# Mutational analysis of a minibinder against ribosomal protein bL28

The starting design was a 63-residue helical minibinder that rested its second and third helices against bL28, a protein of the bacterial large ribosomal subunit.

Target sequence: MSRKCAVTGKGVQTGNNVSHANNKSRRRWLPNLQETSLLSDTLGRMVRLRLSTNGIRTIEHKGGLDAALLDIPDARLNQDARRVKKQIQKAIEAKKATA

Starting binder sequence: SEYERMLRALERLARRRPDNPPLRSMLRYFREFLERGEEYSEEFFRFIRQARRFLRRERAREQ

Co-folded model of the target and the binder:
Amino acid sequence: MSRKCAVTGKGVQTGNNVSHANNKSRRRWLPNLQETSLLSDTLGRMVRLRLSTNGIRTIEHKGGLDAALLDIPDARLNQDARRVKKQIQKAIEAKKATA
Amino acid sequence: SEYERMLRALERLARRRPDNPPLRSMLRYFREFLERGEEYSEEFFRFIRQARRFLRRERAREQ
Repeated sequence: MSRKCAVTGKGVQTGNNVSHANNKSRRRWLPNLQETSLLSDTLGRMVRLRLSTNGIRTIEHKGGLDAALLDIPDARLNQDARRVKKQIQKAIEAKKATA
Repeated sequence: SEYERMLRALERLARRRPDNPPLRSMLRYFREFLERGEEYSEEFFRFIRQARRFLRRERAREQ
């Protein structure tokens, strides 16, 4: 399972720890990922995702979490971001059905 | 301070738009940061950027 920035698709491959002595180099892929809380207008709540600085800027440029996730192809999103995207899509559909 | 001004602006907006769940969630998060004394953390600064953009957008919609 690869871990990558939620929205930029930059890969962080956390290798299965094969090397005890220098396990460290591979872990450094992760320092670019920061736990970030982002508002979802559609879900009405803050959503927590691990994002790189570029990922955060992408979300801001696209006009927020909802717009960004809906615009970015699923193939570029990590598992957590895809889950949030599906929740947003479901909430949009639910609002249309109820309205 | 700037953060207090933003909080007051969001609170005023919430009074004008009481049925706005995203705004309510943002206010709750803002207050929680202040209560924990974490207003200078990286997470808080990233949140502040989101809050500023959100407030600007909502004000533009109201004119």

Helix 2 lay across the target's Ser37, Leu39, Asp41 and Gly44 to Met46. Helix 3 followed the target strand containing Ser37 to Leu39, reached target Ile56 and Glu60, and also met Asp41.

All structures and binding outcomes described here were estimated by computation, and none was measured. Each mutant was made from, and compared with, the best binder up to that point, called the template.

## The strand surface and the adjoining target helix

The first mutation, S25A, was predicted to improve binding. Ser25 in binder helix 2 had packed against target Arg45 and hydrogen-bonded to the backbone of target Met46. Alanine kept only the packing, which suggested that the bond was dispensable; its greater preference for helices may also have counted. The mutant became the template.

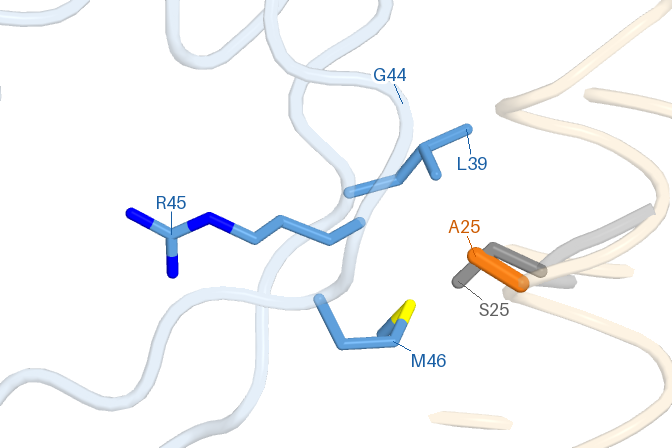
S25A beside target Arg45 and Met46, with the old side chain in gray, the new one in orange and target residues in blue. Each close-up shows one of several predicted models, with close polar atoms joined by dashes; the text follows the consensus of the predictions, so the two can differ.

M6L+P21A+R46L was predicted to be helpful and was carried forward. In helix 3, Arg46 had hydrogen-bonded to target Gln34 and leaned on Ile56, whereas leucine packed against the target's Thr36 and Ile56. A nonpolar side chain plausibly suited these carbon-rich neighbours, though its effect was not isolated. Binder position 6 stayed off the interface, and position 21 still only grazed target Gly44.

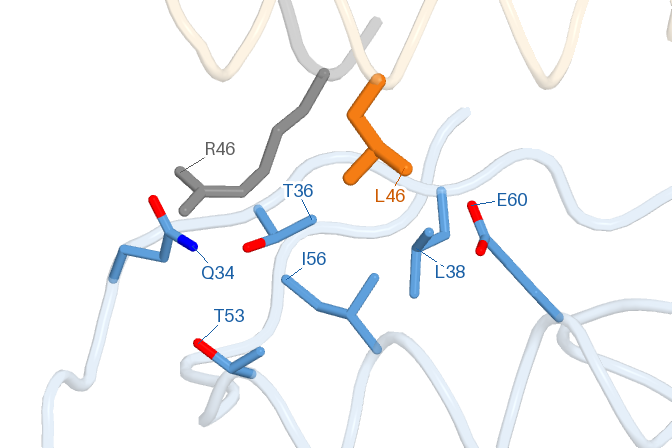
R46L among target Gln34, Thr36 and Ile56.

The mutant A21F+L46Q was predicted to bind more weakly, leaving the template unchanged. Binder Phe21 made no more of target Gly44 than alanine had, and Gln46 met the same target Thr36 and Ile56 as leucine. The contacts therefore did not explain the loss, although a polar amide may have been a poorer partner for isoleucine.

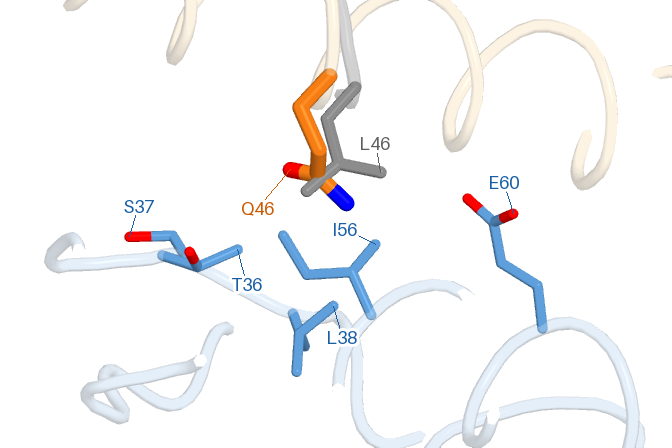
L46Q next to target Thr36 and Ile56.

M26D was predicted to impair binding severely and was rejected. Met26 in binder helix 2 had packed against target Leu39, but the mutant could not be placed reliably on the target. The likely cause was the cost of stripping water from a carboxylate beside a hydrocarbon side chain.

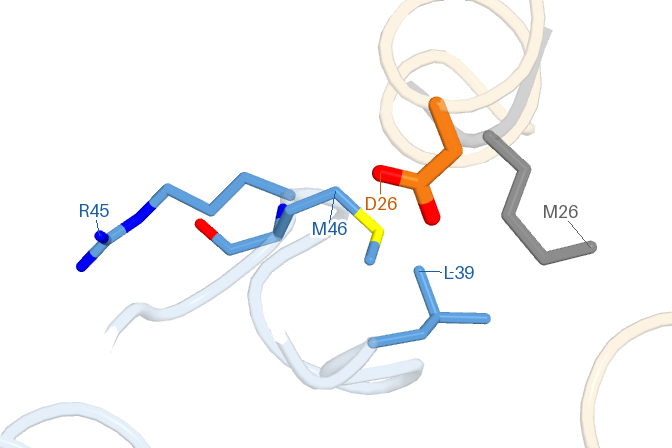
M26D, laid onto the template's pose, near target Leu39, Arg45 and Met46.

For E42I+Q50E+R57K, the prediction was much weaker binding, with no dependable model of the complex, and the template was retained. In binder helix 3, Glu42 had merely brushed target Gln34, while Arg57 had formed a salt bridge with target Asp41. Gln50 had packed on target Leu38 and hydrogen-bonded to the backbone of Ser37 and Leu39. Its amide can both donate and accept hydrogen bonds, whereas charged glutamate only accepts, making Q50E the likeliest, though unproven, cause.

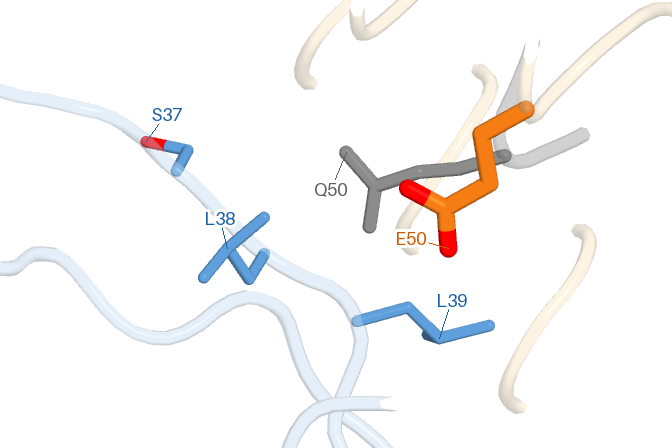
Q50E at target Ser37, Leu38 and Leu39.

## Helix 2 and the surface around target Leu39

P22R+Y29F was predicted to be very harmful and was discarded, its position on the target being uncertain. Binder Pro22 had nestled against the target's Leu39, Asp41 and Gly44, where arginine may have been too large. Binder Tyr29 had packed on target Ser37 and Met46 and, in this template, hydrogen-bonded to Ser37. Phenylalanine lacked the hydroxyl for that bond, but the two effects could not be separated.

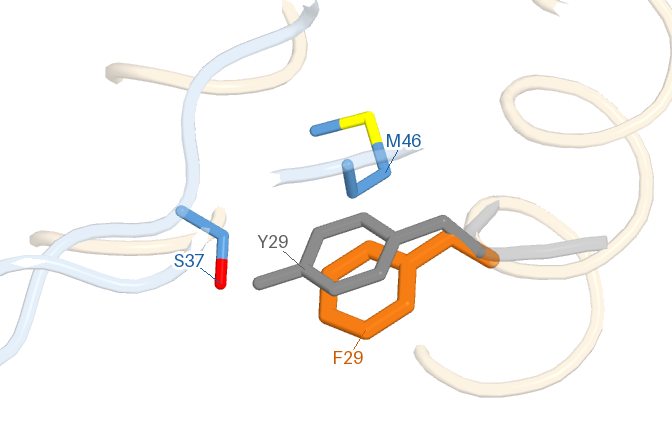
Y29F, laid onto the template's pose, with target Ser37 and Met46.

Tighter binding was predicted for P22A+L23A+E35R, which became the template. Binder Ala22 kept proline's contacts with target Leu39 and Asp41, and target Gly44 now packed against binder Ala21 instead. Neither position 23 nor 35 of the binder made steady contact before or after. The small alanines may have let helix 2 settle differently, and the gain came despite binder Glu58 approaching the like-charged target Asp41.

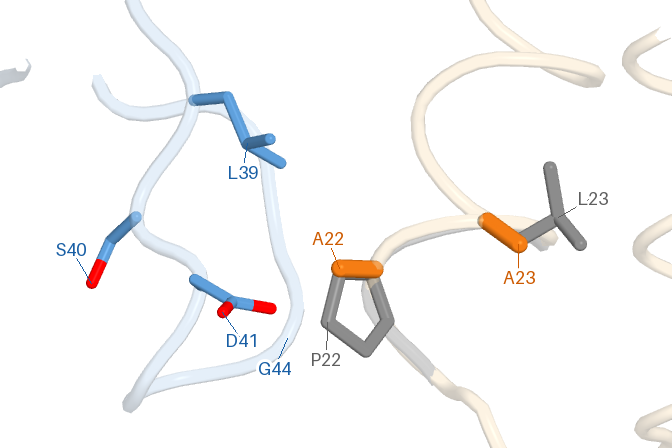
P22A and L23A near target Leu39, Asp41 and Gly44.

M26A+Y29H+S41T was predicted to improve binding further and was adopted. Binder Ala26 only skimmed target Leu39, and Ala22 lost it. His29 still packed on target Met46 but gave up Ser37, showing that tyrosine's hydrogen bond was not essential. The binder's loop position 41 remained out of contact.

Elsewhere, binder Phe54 gained packing on target Asp41, binder Glu58 withdrew from that aspartate, and a salt bridge between binder Glu43 and target Arg48 disappeared. Smaller side chains may have allowed a better seating of the helices, but no single mutation could be credited.

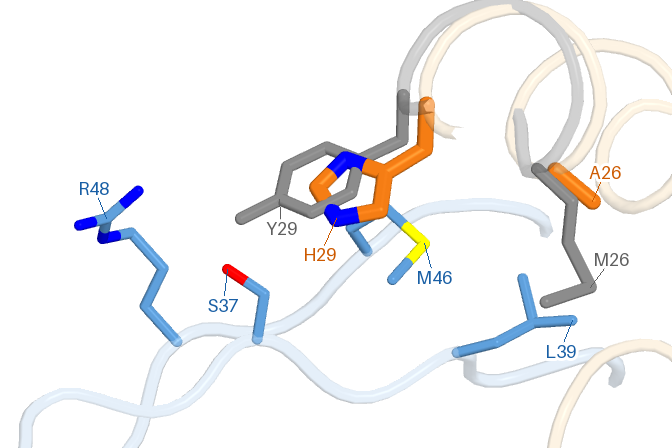
Y29H and M26A facing target Ser37, Leu39 and Met46.

A51V was predicted to be helpful and joined the template. Neither residue at this helix 3 position touched the target steadily, and binder Glu58 moved back towards target Asp41. The contacts offered no explanation, so any benefit may have arisen within the binder itself.

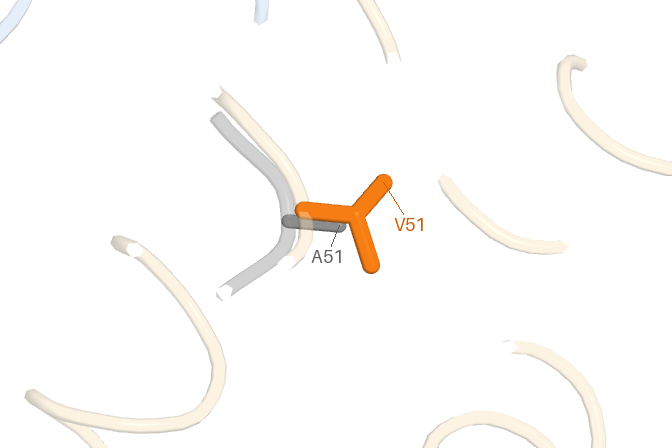
A51V, with no target residue close enough to be drawn.

The combination A21H+A25L+Q50F was predicted to impair binding greatly; it yielded no trustworthy arrangement and was dropped. Binder Ala21 and Ala25 had sat against target Gly44 and Arg45, where larger residues might have crowded the interface. Phenylalanine also could not reproduce the hydrogen bonds from binder Gln50 to the target backbone.

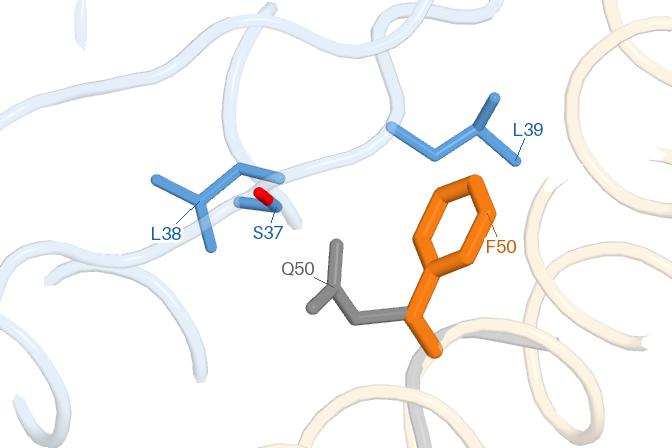
Q50F, laid onto the template's pose, against target Ser37, Leu38 and Leu39.

## Helix 3 and the acidic target residues

F47M+F54L+E58R was predicted to bind far more weakly and was not kept. Binder Met47 lost phenylalanine's packing on target Met46, while Leu54 held target Leu39 but no longer Asp41. Binder Ala26 also came away from target Leu39. In exchange, binder Arg58 formed a salt bridge with target Asp41, Leu46 reached target Leu38, and Arg53 hydrogen-bonded to the backbone of target Gly63. These gains apparently could not compensate for losing the broad aromatic rings.

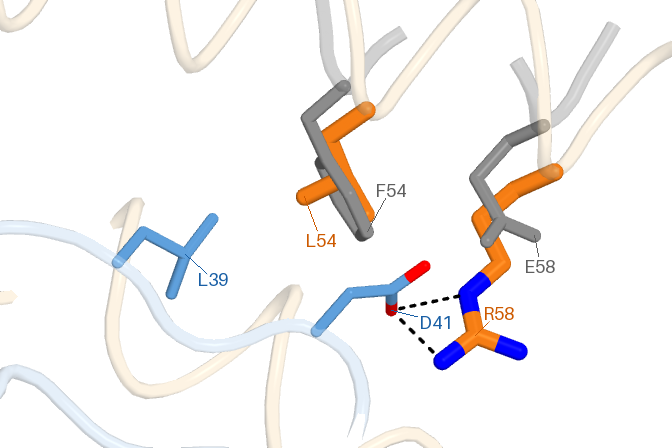
F54L and E58R beside target Leu39 and Asp41.

The pair F45D+E58A was predicted to improve binding and supplied the next template. Binder Glu58 had placed a negative charge near target Asp41, whereas alanine made no steady contact. Relief of that repulsion was a reasonable explanation, although F45D, which lay off the interface, might have contributed.

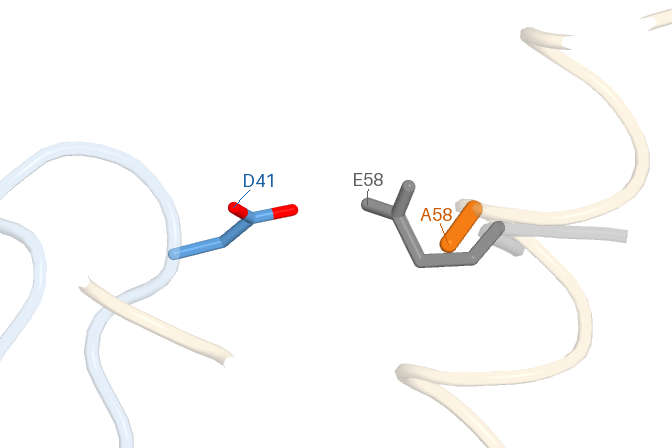
E58A near target Asp41.

A21K+L46F was predicted to be harmless but brought no clear gain, so the template stood. Binder Lys21 packed on target Gly44 as alanine had, now joined by Ala22. Binder Phe46 added the target's Thr36 and Leu38 to the Ile56 and Glu60 that leucine touched in this template. The site evidently had room for a larger nonpolar residue, without an obvious reward for filling it.

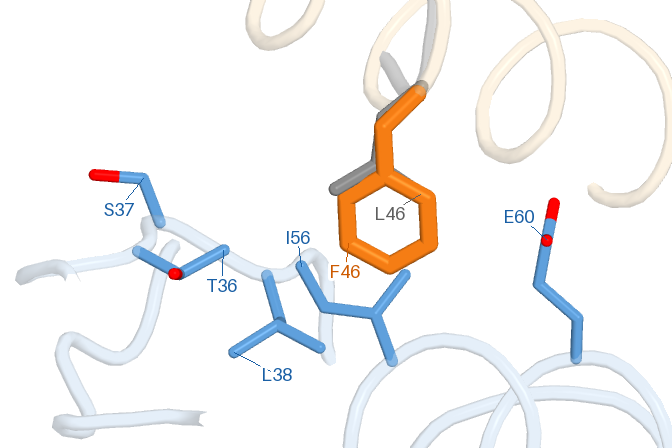
L46F among target Thr36, Leu38, Ile56 and Glu60.

Binding was predicted to be much weaker with E43L+R49E, which was set aside. Binder Arg49 had formed a salt bridge with target Glu60; glutamate still lay against that residue but presumably repelled it. Binder Gln50 also lost its hydrogen bond to the backbone of target Ser37. Binder Leu43 only brushed the target's Gln34, Thr36 and Ile56, and new packing of binder Ala22 on target Gly44 did not rescue the mutant.

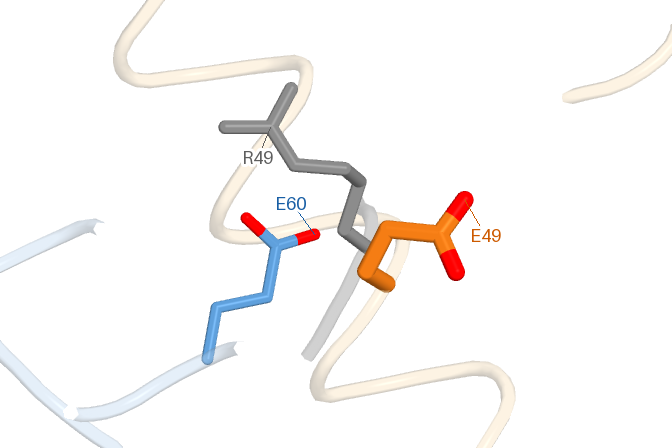
R49E opposite target Glu60.

## The face of helix 2 opposite target Gly44 and Arg45

A21V+A25K+A26V was predicted to be strongly harmful and was not adopted. Binder Val21 lost target Gly44, while Lys25 left target Arg45 and scarcely reached Met46. Val26 still packed on target Leu39. Binder Ala22 shifted from target Asp41 to Gly44, and Arg49 lost its packing on target Glu60. Added bulk, with a positive charge near the target's arginine, may have displaced the helix.

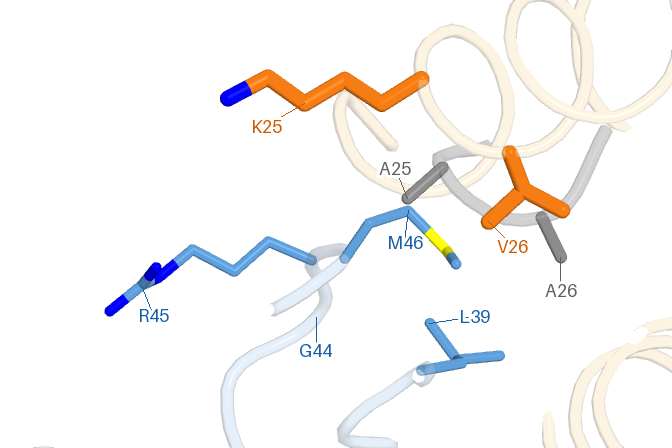
A25K and A26V across from target Leu39, Gly44, Arg45 and Met46.

A25D+A26S+F54I was predicted to impair binding markedly, left the binder without a credible placement, and did not replace the template. Aspartate might in principle have paired with target Arg45, but it and serine put polar groups where the binder's alanines had packed on target Arg45 and Leu39. Isoleucine also removed the ring that had covered target Leu39 and Asp41. Any of these could have contributed.

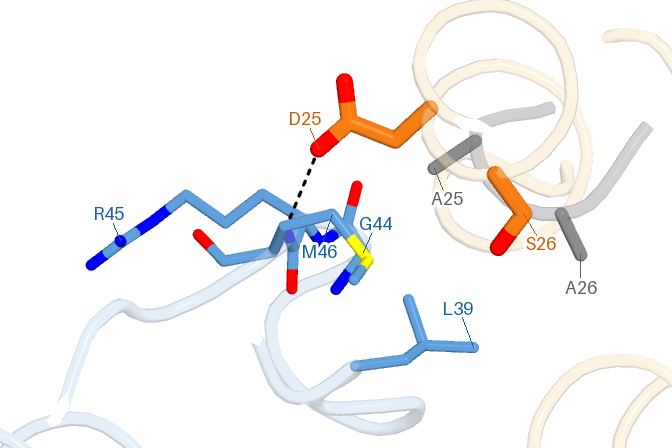
A25D and A26S near target Leu39, Arg45 and Met46.

## The interface as a whole

The best design was the template obtained with F45D+E58A. It was predicted to bind far more tightly than the starting design, and its interface was modelled with confidence.

Final binder sequence: SEYERLLRALERLARRRPDNAAARAALRHFREFLRRGEEYTEEFDLFIRQVRRFLRRARAREQ

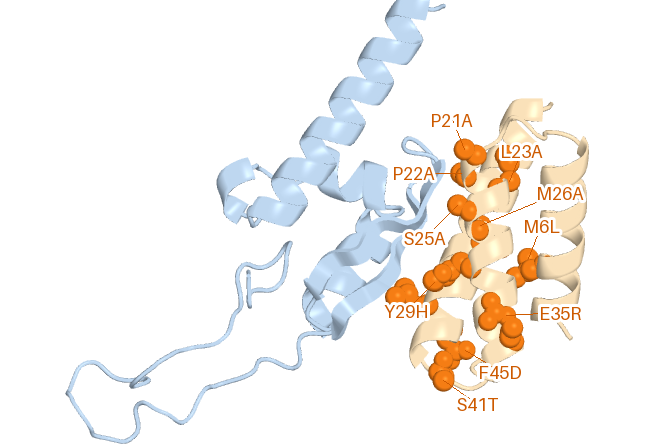
The final complex, with the target in pale blue, the binder in pale orange and side chains that differ from the start as orange spheres.

The predictions favored a compact face on binder helix 2, with alanines at 21, 22, 25 and 26 against the target's Gly44, Asp41, Arg45 and Leu39, respectively, and His29 on target Met46. Position 21 also tolerated lysine.

On helix 3, they favored a nonpolar residue at 46 beside target Ile56, Phe47 on target Met46, and Phe54 over target Leu39 and Asp41. Gln50 supplied hydrogen bonds to the backbone of target Ser37 and Leu39. Arginines suited the acidic sites, with binder Arg49 paired to target Glu60 and Arg61 to target Asp41, while Arg53 and Arg57 bonded to the backbone of target Glu60 and Gly63.

The predictions argued against negative charge at binder position 26 or facing the target's Asp41 and Glu60, against bulky residues at 22 and 25, and against replacing Gln50 or the two contacting phenylalanines. Of these cautions, only the one at position 26 rested on an isolated mutation.